The target was Peptidase E from Arcticibacterium luteifluviistationis.

Target sequence: MILCKHSSKMKIGLRYIYVLMTLGLISFGFAKHDFHTSLTEMKFNPSSNSFEITMRVFTDDFQRAIEESSGKTSVILSDEEFEPFIKKYIRKHFAFVKGKDVKFAHYLGIEAEPDASWIYLELPYSKELESYSILNTVLMELFDDQNNLLNVLKNDARHTLIFAKDSKLQSFPL

Starting binder sequence: RRFIERIREENPPEREAMRRFFRLLKENRKKLSPSSREVAIELILYFSSRGDYENPEEFLRRIFSR

Predicted complex (target, then binder):
Amino acid sequence: MILCKHSSKMKIGLRYIYVLMTLGLISFGFAKHDFHTSLTEMKFNPSSNSFEITMRVFTDDFQRAIEESSGKTSVILSDEEFEPFIKKYIRKHFAFVKGKDVKFAHYLGIEAEPDASWIYLELPYSKELESYSILNTVLMELFDDQNNLLNVLKNDARHTLIFAKDSKLQSFPL
Amino acid sequence: RRFIERIREENPPEREAMRRFFRLLKENRKKLSPSSREVAIELILYFSSRGDYENPEEFLRRIFSR
Repeated sequence: MILCKHSSKMKIGLRYIYVLMTLGLISFGFAKHDFHTSLTEMKFNPSSNSFEITMRVFTDDFQRAIEESSGKTSVILSDEEFEPFIKKYIRKHFAFVKGKDVKFAHYLGIEAEPDASWIYLELPYSKELESYSILNTVLMELFDDQNNLLNVLKNDARHTLIFAKDSKLQSFPL
Repeated sequence: RRFIERIREENPPEREAMRRFFRLLKENRKKLSPSSREVAIELILYFSSRGDYENPEEFLRRIFSR
């Protein structure tokens, strides 16, 4: 009888387990109160008919993400050796989707500074793009409280989206 | 290529202001309470939406001093 495997030990210990889970949550909360965010700007350039994209991340957060996704240690974000891993990471975590169709921004480069890193991308524009949704999961594999802020600027209009673990995919705001 | 070169040549005030903003935010990231994080997000969006802000350091210090 599967249901008869509930031991009296498990029921007597429920209060004790509840206390341990509460203590664990308190410890977890203190250890995980770092502020985790990114800020991406997508600015339309009519001369190139493309979105020029600047994604800003904390350098230590992104360095850890590349190390964990690549299996490499001592990652130097500005070193060409790591560019393929950065491109793969961005392609996985930042995309434009419509059903089965997926579009990716072109990776142009990174400027890694001690505190923040600047990732430069470019996305060709067509009217069809406006029917896509934006997938943004950058750093969400590492941090449950990651917030990825996105500004989309076209024709003097600014649209703001906030991506979080419960809102990874959002309609293109144009 | 051209996009990156243009940004480096122009070095617009917004780029420097945002660099300072992220430096200060990182330096203070462990001191933000949960409610201050929500305020910080709103204020980051406010500054970025204007595209013109002069002193993000004072702004973050007001949040941090809470």

All structures and binding effects described here were computed, and none were measured.

## Lys26Ala/Lys31Arg

The Lys26Ala/Lys31Arg variant was predicted to bind more tightly than the starting binder. In the binder's helix 2, Lys26 had formed a salt bridge with target Asp115 and a hydrogen bond to the Pro114 backbone. Alanine gave these up but nestled against target Phe58, Asp115 and Ala116, suggesting that a small side chain fitted well here. The binder shifted, and its Arg19 replaced Arg8 and Arg15 as the partner of target Glu111. Position 31 made no lasting contact in either form. This variant became the parent sequence.

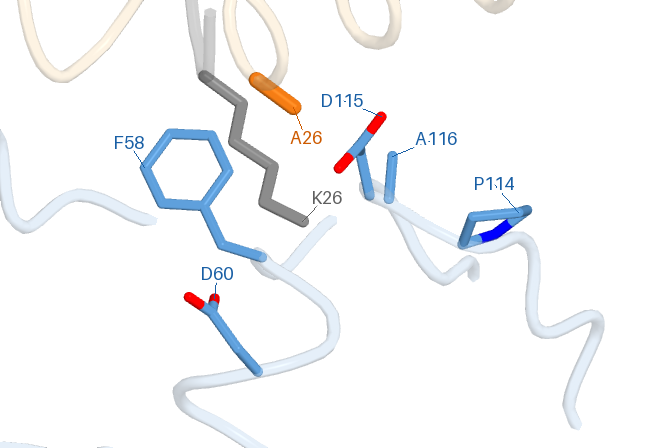
Lys26Ala beside target Phe58, Pro114, Asp115 and Ala116, with the old side chain in gray, the new one in orange and target residues in blue. Each close-up shows one of several predicted models, with close polar atoms joined by dashes; the text follows the consensus of the predictions, so the two can differ.

## Ile7Leu/Arg29Ala

Once Ile7Leu/Arg29Ala was introduced, predicted binding became weaker. In helix 1, leucine touched target Tyr120 as isoleucine had. In helix 2, Ala29 stayed against target Phe35 and Phe58 but could not replace arginine's salt bridges to Asp60 and Asp61, and the binder moved on the target. The lost charge pairing was the likelier cost. The parent sequence was kept.

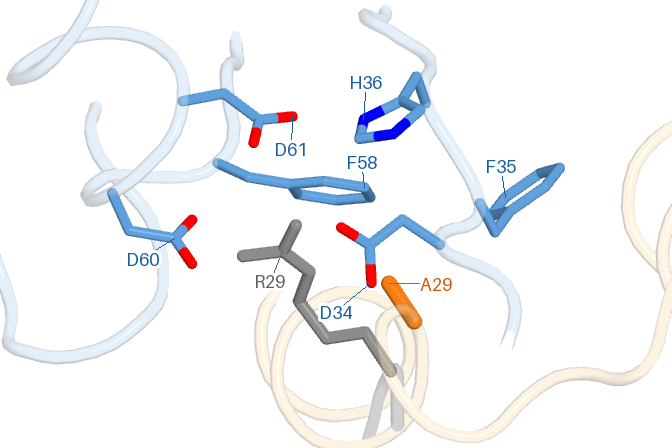
Arg29Ala near target Phe35, Phe58, Asp60 and Asp61.

## Ile7Phe/Leu45Ala

Modelled affinity after Ile7Phe/Leu45Ala moved downward from that of the parent sequence. Phe7 reached target Glu52 as well as Tyr120, while the binder's Phe3 left target Ile53. In helix 3, Leu45 had spanned target Leu149 and Ile162, whereas alanine reached only Ile162. Thinner cover of this nonpolar patch may explain the decline, and neither mutation was retained.

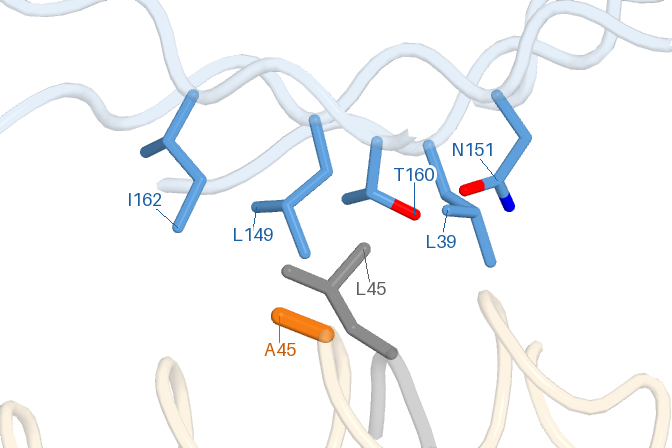
Leu45Ala facing target Leu149, Thr160 and Ile162.

## Ile4Phe/Leu25Tyr

With Ile4Phe/Leu25Tyr in place, predicted binding fell sharply. In helix 1, Phe4 kept target Leu108 and Tyr120 and added Gly109. In helix 2, Leu25 had rested on target Phe35 and Phe58; tyrosine hydrogen-bonded to Thr37 but lost Phe35. The binder repositioned, and its Ile41 also left that ring. Either bulky replacement could have disturbed the fit, and both were discarded.

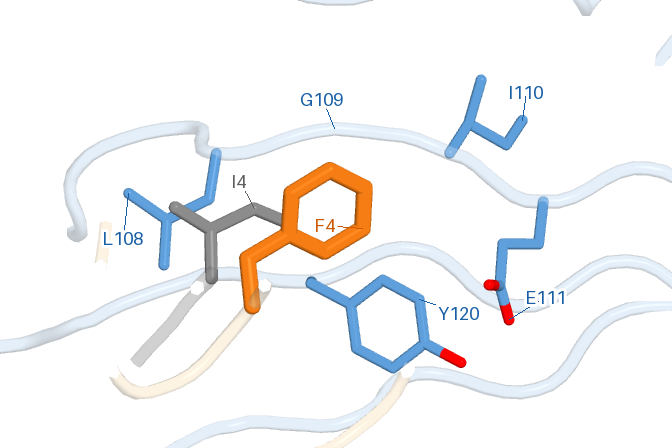
Ile4Phe near target Leu108, Gly109 and Tyr120, with the old binder superimposed on the new pose.

## Met18Glu/Glu27Arg

The complex with the Met18Glu/Glu27Arg variant was computed to be tighter than that with the parent sequence. Both helix 2 mutations complemented a target charge. Met18 had lain against target Leu39 and Arg56, whereas glutamate formed a salt bridge with Arg56 and a hydrogen bond to Trp118. Glu27 had sat near the like charge of target Asp115, and arginine turned that probable repulsion into a salt bridge. Their contributions could not be separated, and both entered the parent sequence.

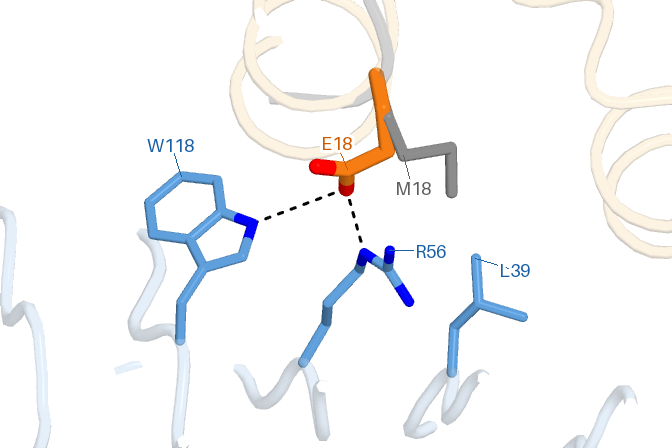
Met18Glu beside target Leu39, Arg56 and Trp118.

## Phe3Ile/Arg29Gly

Introducing Phe3Ile/Arg29Gly gave a much weaker binder in the prediction. In helix 1, Phe3 had covered target Glu52, Ile53, Leu108 and Tyr120, of which isoleucine kept only Leu108. Gly29 merely grazed target Phe35, losing Phe58 and the salt bridges to Asp34, Asp60 and Asp61. Two separate anchors seemed to have been weakened at once, and the variant was dropped.

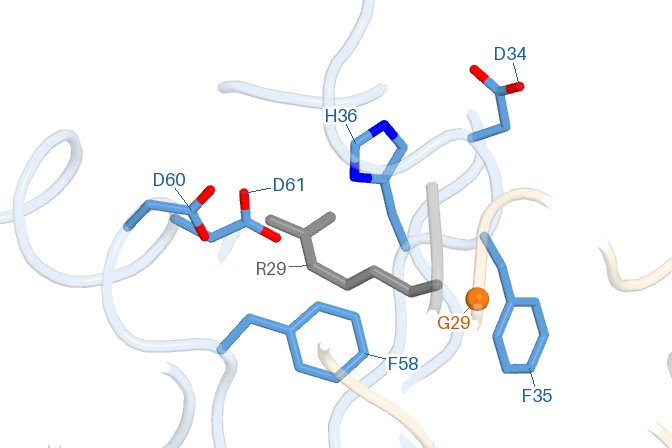
Arg29Gly among target Asp34, Phe35, Phe58, Asp60 and Asp61.

## Phe22Tyr/Arg27Asn

According to the model, Phe22Tyr/Arg27Asn moved binding steeply downward. In helix 2, Phe22 had occupied a pocket formed by target Leu39, Arg56, Val57, Phe58, Ala116 and Trp118. Tyrosine lost Val57, Phe58 and Ala116, perhaps because its hydroxyl was poorly accommodated among these nonpolar groups. Neutral Asn27 also gave up the salt bridge to target Asp115. The parent sequence stood.

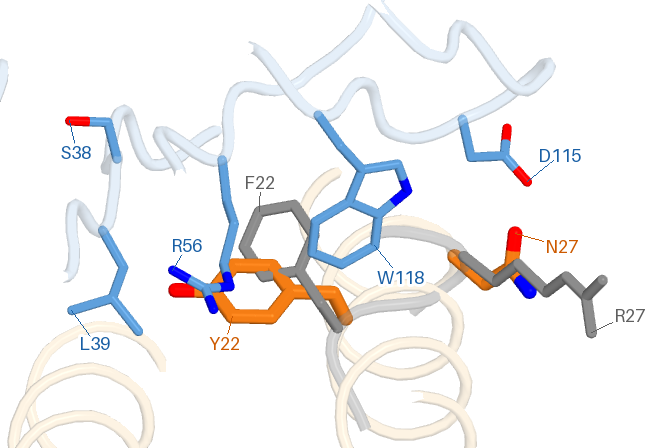
Phe22Tyr/Arg27Asn near target Leu39, Arg56, Asp115 and Trp118, with the old binder superimposed on the new pose.

## Ile44Leu/Glu54Arg

With Ile44Leu/Glu54Arg in place, computed affinity rose. In helix 3, Ile44 had touched target Phe35, Leu39 and Leu149, while leucine touched only Leu149. Loop position 54 had no persistent partner before or after, although the binder's Lys30 gained a salt bridge to target Asp60. The contacts at the mutated sites did not explain the gain; a more positive binder may have suited this largely acidic surface. Both mutations were carried into the parent sequence.

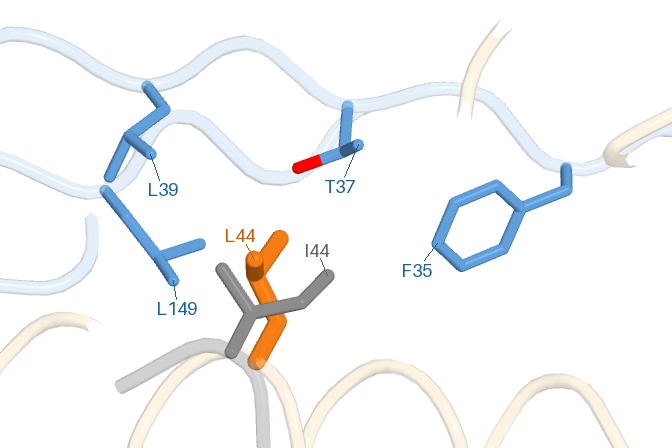
Ile44Leu beside target Phe35, Leu39 and Leu149.

## Ile7Tyr/Tyr53Trp

The Ile7Tyr/Tyr53Trp variant was predicted to bind far less tightly than the parent sequence. Position 7 still met target Tyr120, and loop position 53 still met target Leu39. The losses lay elsewhere: binder Phe22, Ala26 and Ser48 parted from target Trp118, Ala116 and Leu39, respectively. The larger side chains may have unsettled the surrounding packing, and neither was kept.

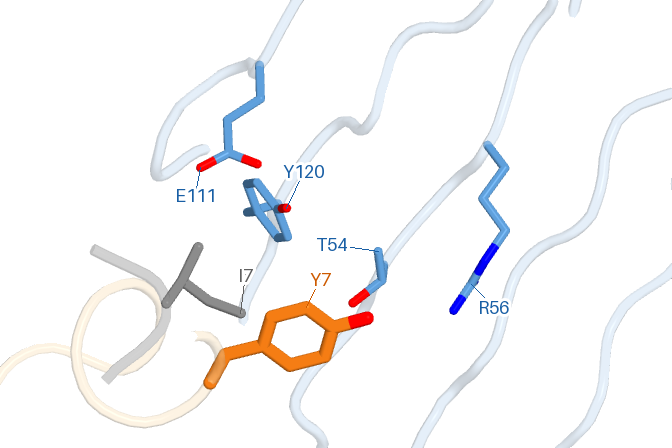
Ile7Tyr near target Thr54, Arg56, Glu111 and Tyr120.

## Ile7Tyr/Lys30Arg

Once Ile7Tyr/Lys30Arg was introduced, modelled binding became much weaker. In helix 2, Arg30 preserved lysine's salt bridge to target Asp60 and added one to Asp34. Tyr7 remained on target Tyr120, but binder Phe22 and Ser48 again lost target Trp118 and Leu39. The recurrence cast suspicion on the shared tyrosine without isolating it. The variant was set aside.

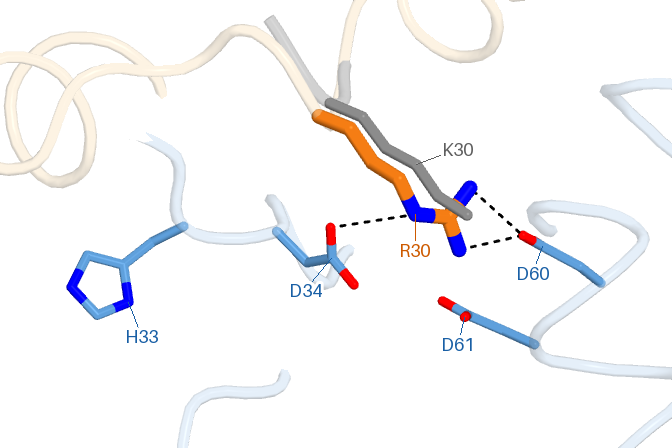
Lys30Arg near target His33, Asp34, Asp60 and Asp61.

## Lys30Arg/Ala40Val

Relative to the parent sequence, predicted affinity after Lys30Arg/Ala40Val moved downward. Arg30 again paired with target Asp34 and Asp60, and Val40 in helix 3 kept alanine's contact with target Phe35. As in the previous variant, binder Arg37 lost target His33. An added salt bridge thus did not guarantee a gain, though crowding by valine may have contributed. The parent sequence was unchanged.

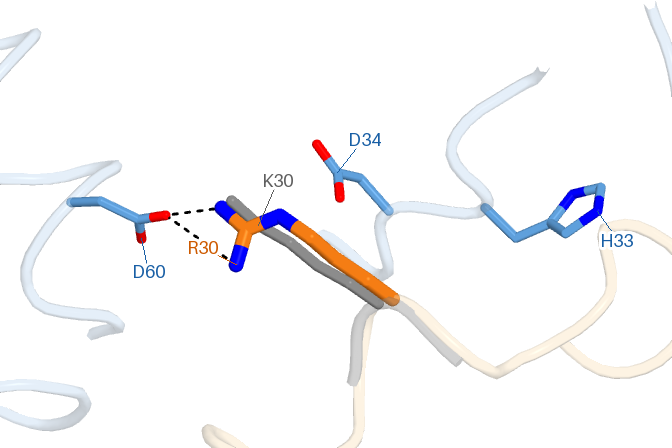
Lys30Arg beside target His33, Asp34 and Asp60.

## Ile7Tyr/Ser49Val

With Ile7Tyr/Ser49Val in place, computed binding fell steeply. In helix 3, Val49 retained the backbone hydrogen bond to target Arg158 and also touched Thr160. Tyr7 stayed on target Tyr120, while binder Phe22, Arg37 and Leu45 lost target Trp118, His33 and Leu149, respectively. Tyr7 had now accompanied a large decline with three different partners, strengthening the inference that it was unfavorable. Neither mutation was adopted.

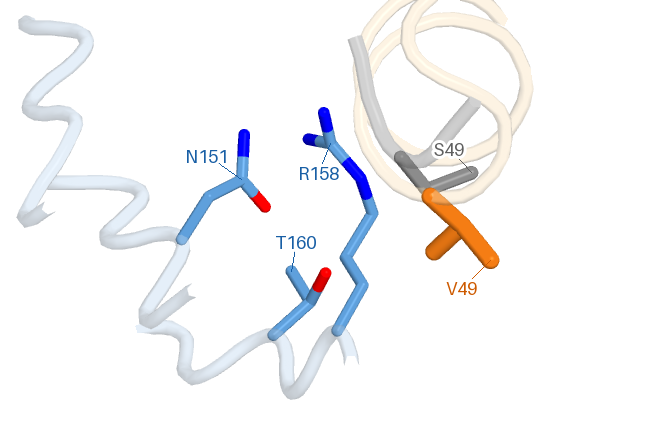
Ser49Val near target Asn151, Arg158 and Thr160.

## Arg29Phe/Ser49Thr

The Arg29Phe/Ser49Thr complex was predicted to be far weaker than that of the parent sequence. Phe29 touched target Phe35 but lost the hydrogen bond to its backbone, the contact with Phe58 and the salt bridges to Asp60 and Asp61. Thr49 met target Thr160 and no longer hydrogen-bonded to Arg158. Nonpolar bulk appeared to be no substitute for arginine, although either site could have contributed. The variant was discarded.

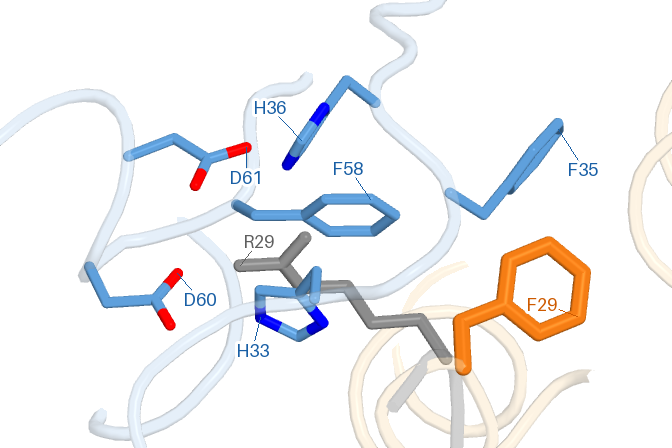
Arg29Phe among target Phe35, Phe58, Asp60 and Asp61.

## Ala40Leu/Leu45Phe

Introducing Ala40Leu/Leu45Phe made for a much weaker binder in the model. Leu40 met target Asn147 instead of Phe35, and Phe45 lost target Leu149 and Ile162 without finding another stable partner. The binder settled differently, with its Ile41 and Ser48 also shedding contacts. This face of helix 3 probably lacked room for the combined enlargement, and the parent sequence was retained.

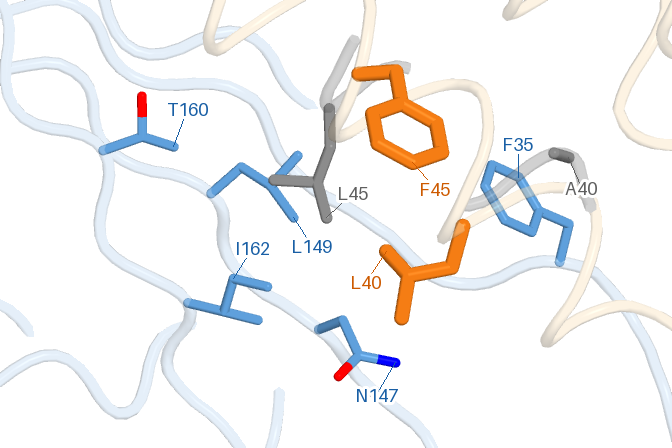
Ala40Leu/Leu45Phe facing target Phe35, Asn147, Leu149 and Ile162.

## Ala26Ile/Arg37Lys

Modelled binding after Ala26Ile/Arg37Lys moved far below that of the parent sequence. In helix 3, Lys37 kept target His33 and Phe35 while adding a hydrogen bond to the Asp34 backbone and a salt bridge to Asp145. Ile26 retained alanine's partners, but binder Phe22 lost target Val57 and Trp118, and binder Arg29 lost its hydrogen bond to target Phe35. The branched isoleucine may have propped its neighbors away from the surface. Both mutations were dropped.

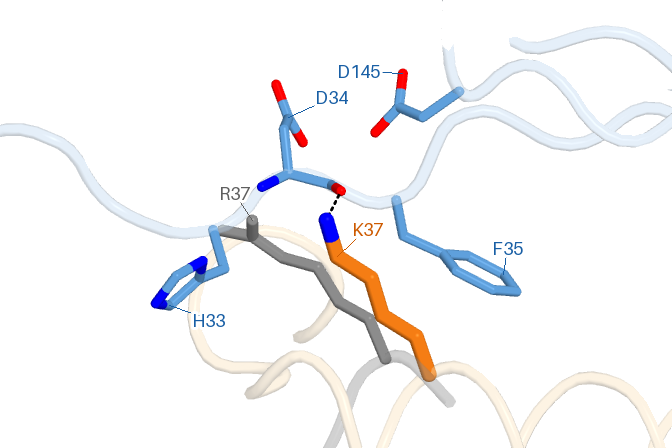
Arg37Lys beside target His33, Asp34, Phe35 and Asp145.

## Ile4Trp/Ser49Pro

With Ile4Trp/Ser49Pro in place, predicted affinity fell greatly. Like phenylalanine earlier, Trp4 added target Gly109 to Leu108 and Tyr120, but binder Phe3, Ile7 and Glu18 lost packing against target Ile53, Tyr120 and Arg56, respectively. Pro49 kept the backbone hydrogen bond to target Arg158 and touched Thr160. Crowding by tryptophan and helix strain from proline were both plausible causes. The parent sequence remained in place.

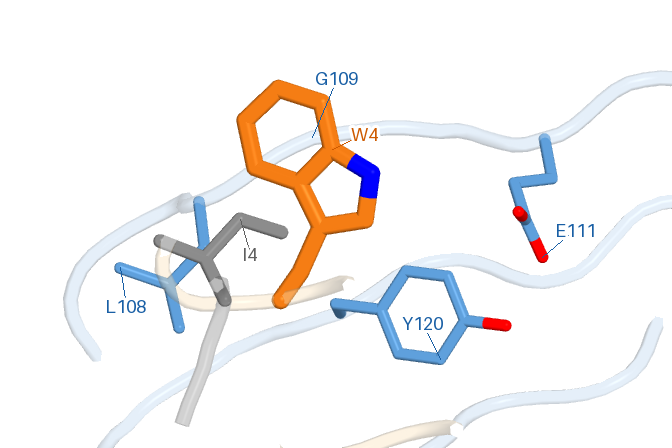
Ile4Trp near target Leu108, Gly109, Glu111 and Tyr120.

## Ser48Val/Gly51Val

The Ser48Val/Gly51Val variant was computed to bind far less tightly than the parent sequence. In helix 3, Ser48 had touched target Leu39 and made backbone hydrogen bonds to Asn151 and Arg158, while Gly51 in the following loop had brushed target Arg158. Neither valine held a lasting contact, and the binder was displaced, its Ala40 and Leu44 leaving target Phe35 and Leu149. Branched side chains probably suited this helix end and turn poorly, and the variant was not kept.

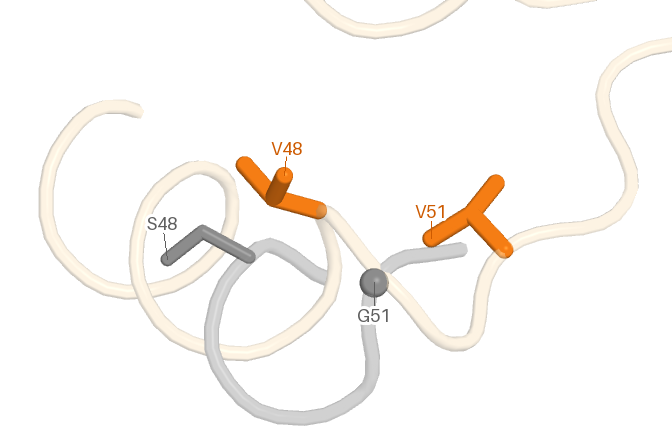
Ser48Val/Gly51Val, with the old binder superimposed on the new pose.

## The resulting binder

The best design combined Met18Glu/Lys26Ala/Glu27Arg/Lys31Arg/Ile44Leu/Glu54Arg. It was predicted to bind far more tightly than the starting binder, and its interface was modelled with confidence.

Final sequence: RRFIERIREENPPEREAERRFFRLLARNRKRLSPSSREVAIELLLYFSSRGDYRNPEEFLRRIFSR

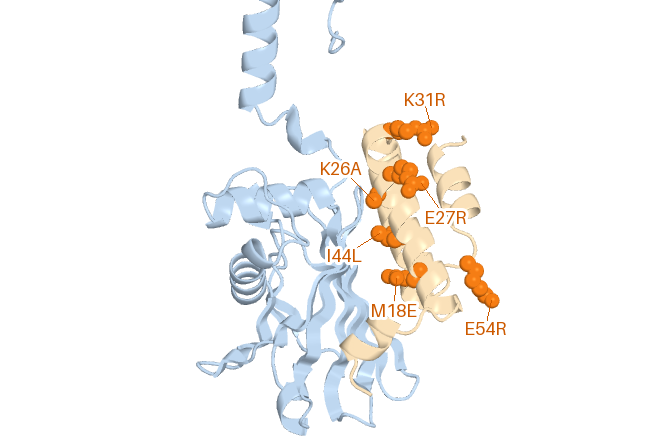
The final complex, with the target in pale blue, the binder in pale orange and the side chains that differ from the start as orange spheres.

## What the predictions favored

Because mutations came in pairs, preferences at single positions remained inferences. The predictions favored a closely fitted nonpolar interface. Binder Phe22 filled the pocket around target Leu39, Phe58 and Trp118, with binder Leu25 across target Phe35 and Phe58. Binder Phe3, Ile4 and Ile7 covered the patch around target Leu108 and Tyr120, and binder Leu44 and Leu45 covered that around target Leu149 and Ile162.

Around this core, they favored complementary charges: binder Glu18 opposite target Arg56, binder Arg27 opposite target Asp115, and binder Arg29 reaching target Asp60 and Asp61. Small residues were preferred at binder Ala26, Ala40, Ser48, Ser49 and Gly51.

The changes to avoid in the binder, by these predictions, were replacing Arg29, trimming Phe3 or Leu45, adding a hydroxyl to Phe22, enlarging the small residues, and placing aromatic rings at positions 4, 7, 25 or 45. New contacts at a mutated site often came with losses elsewhere, so they were a poor guide to predicted affinity on their own.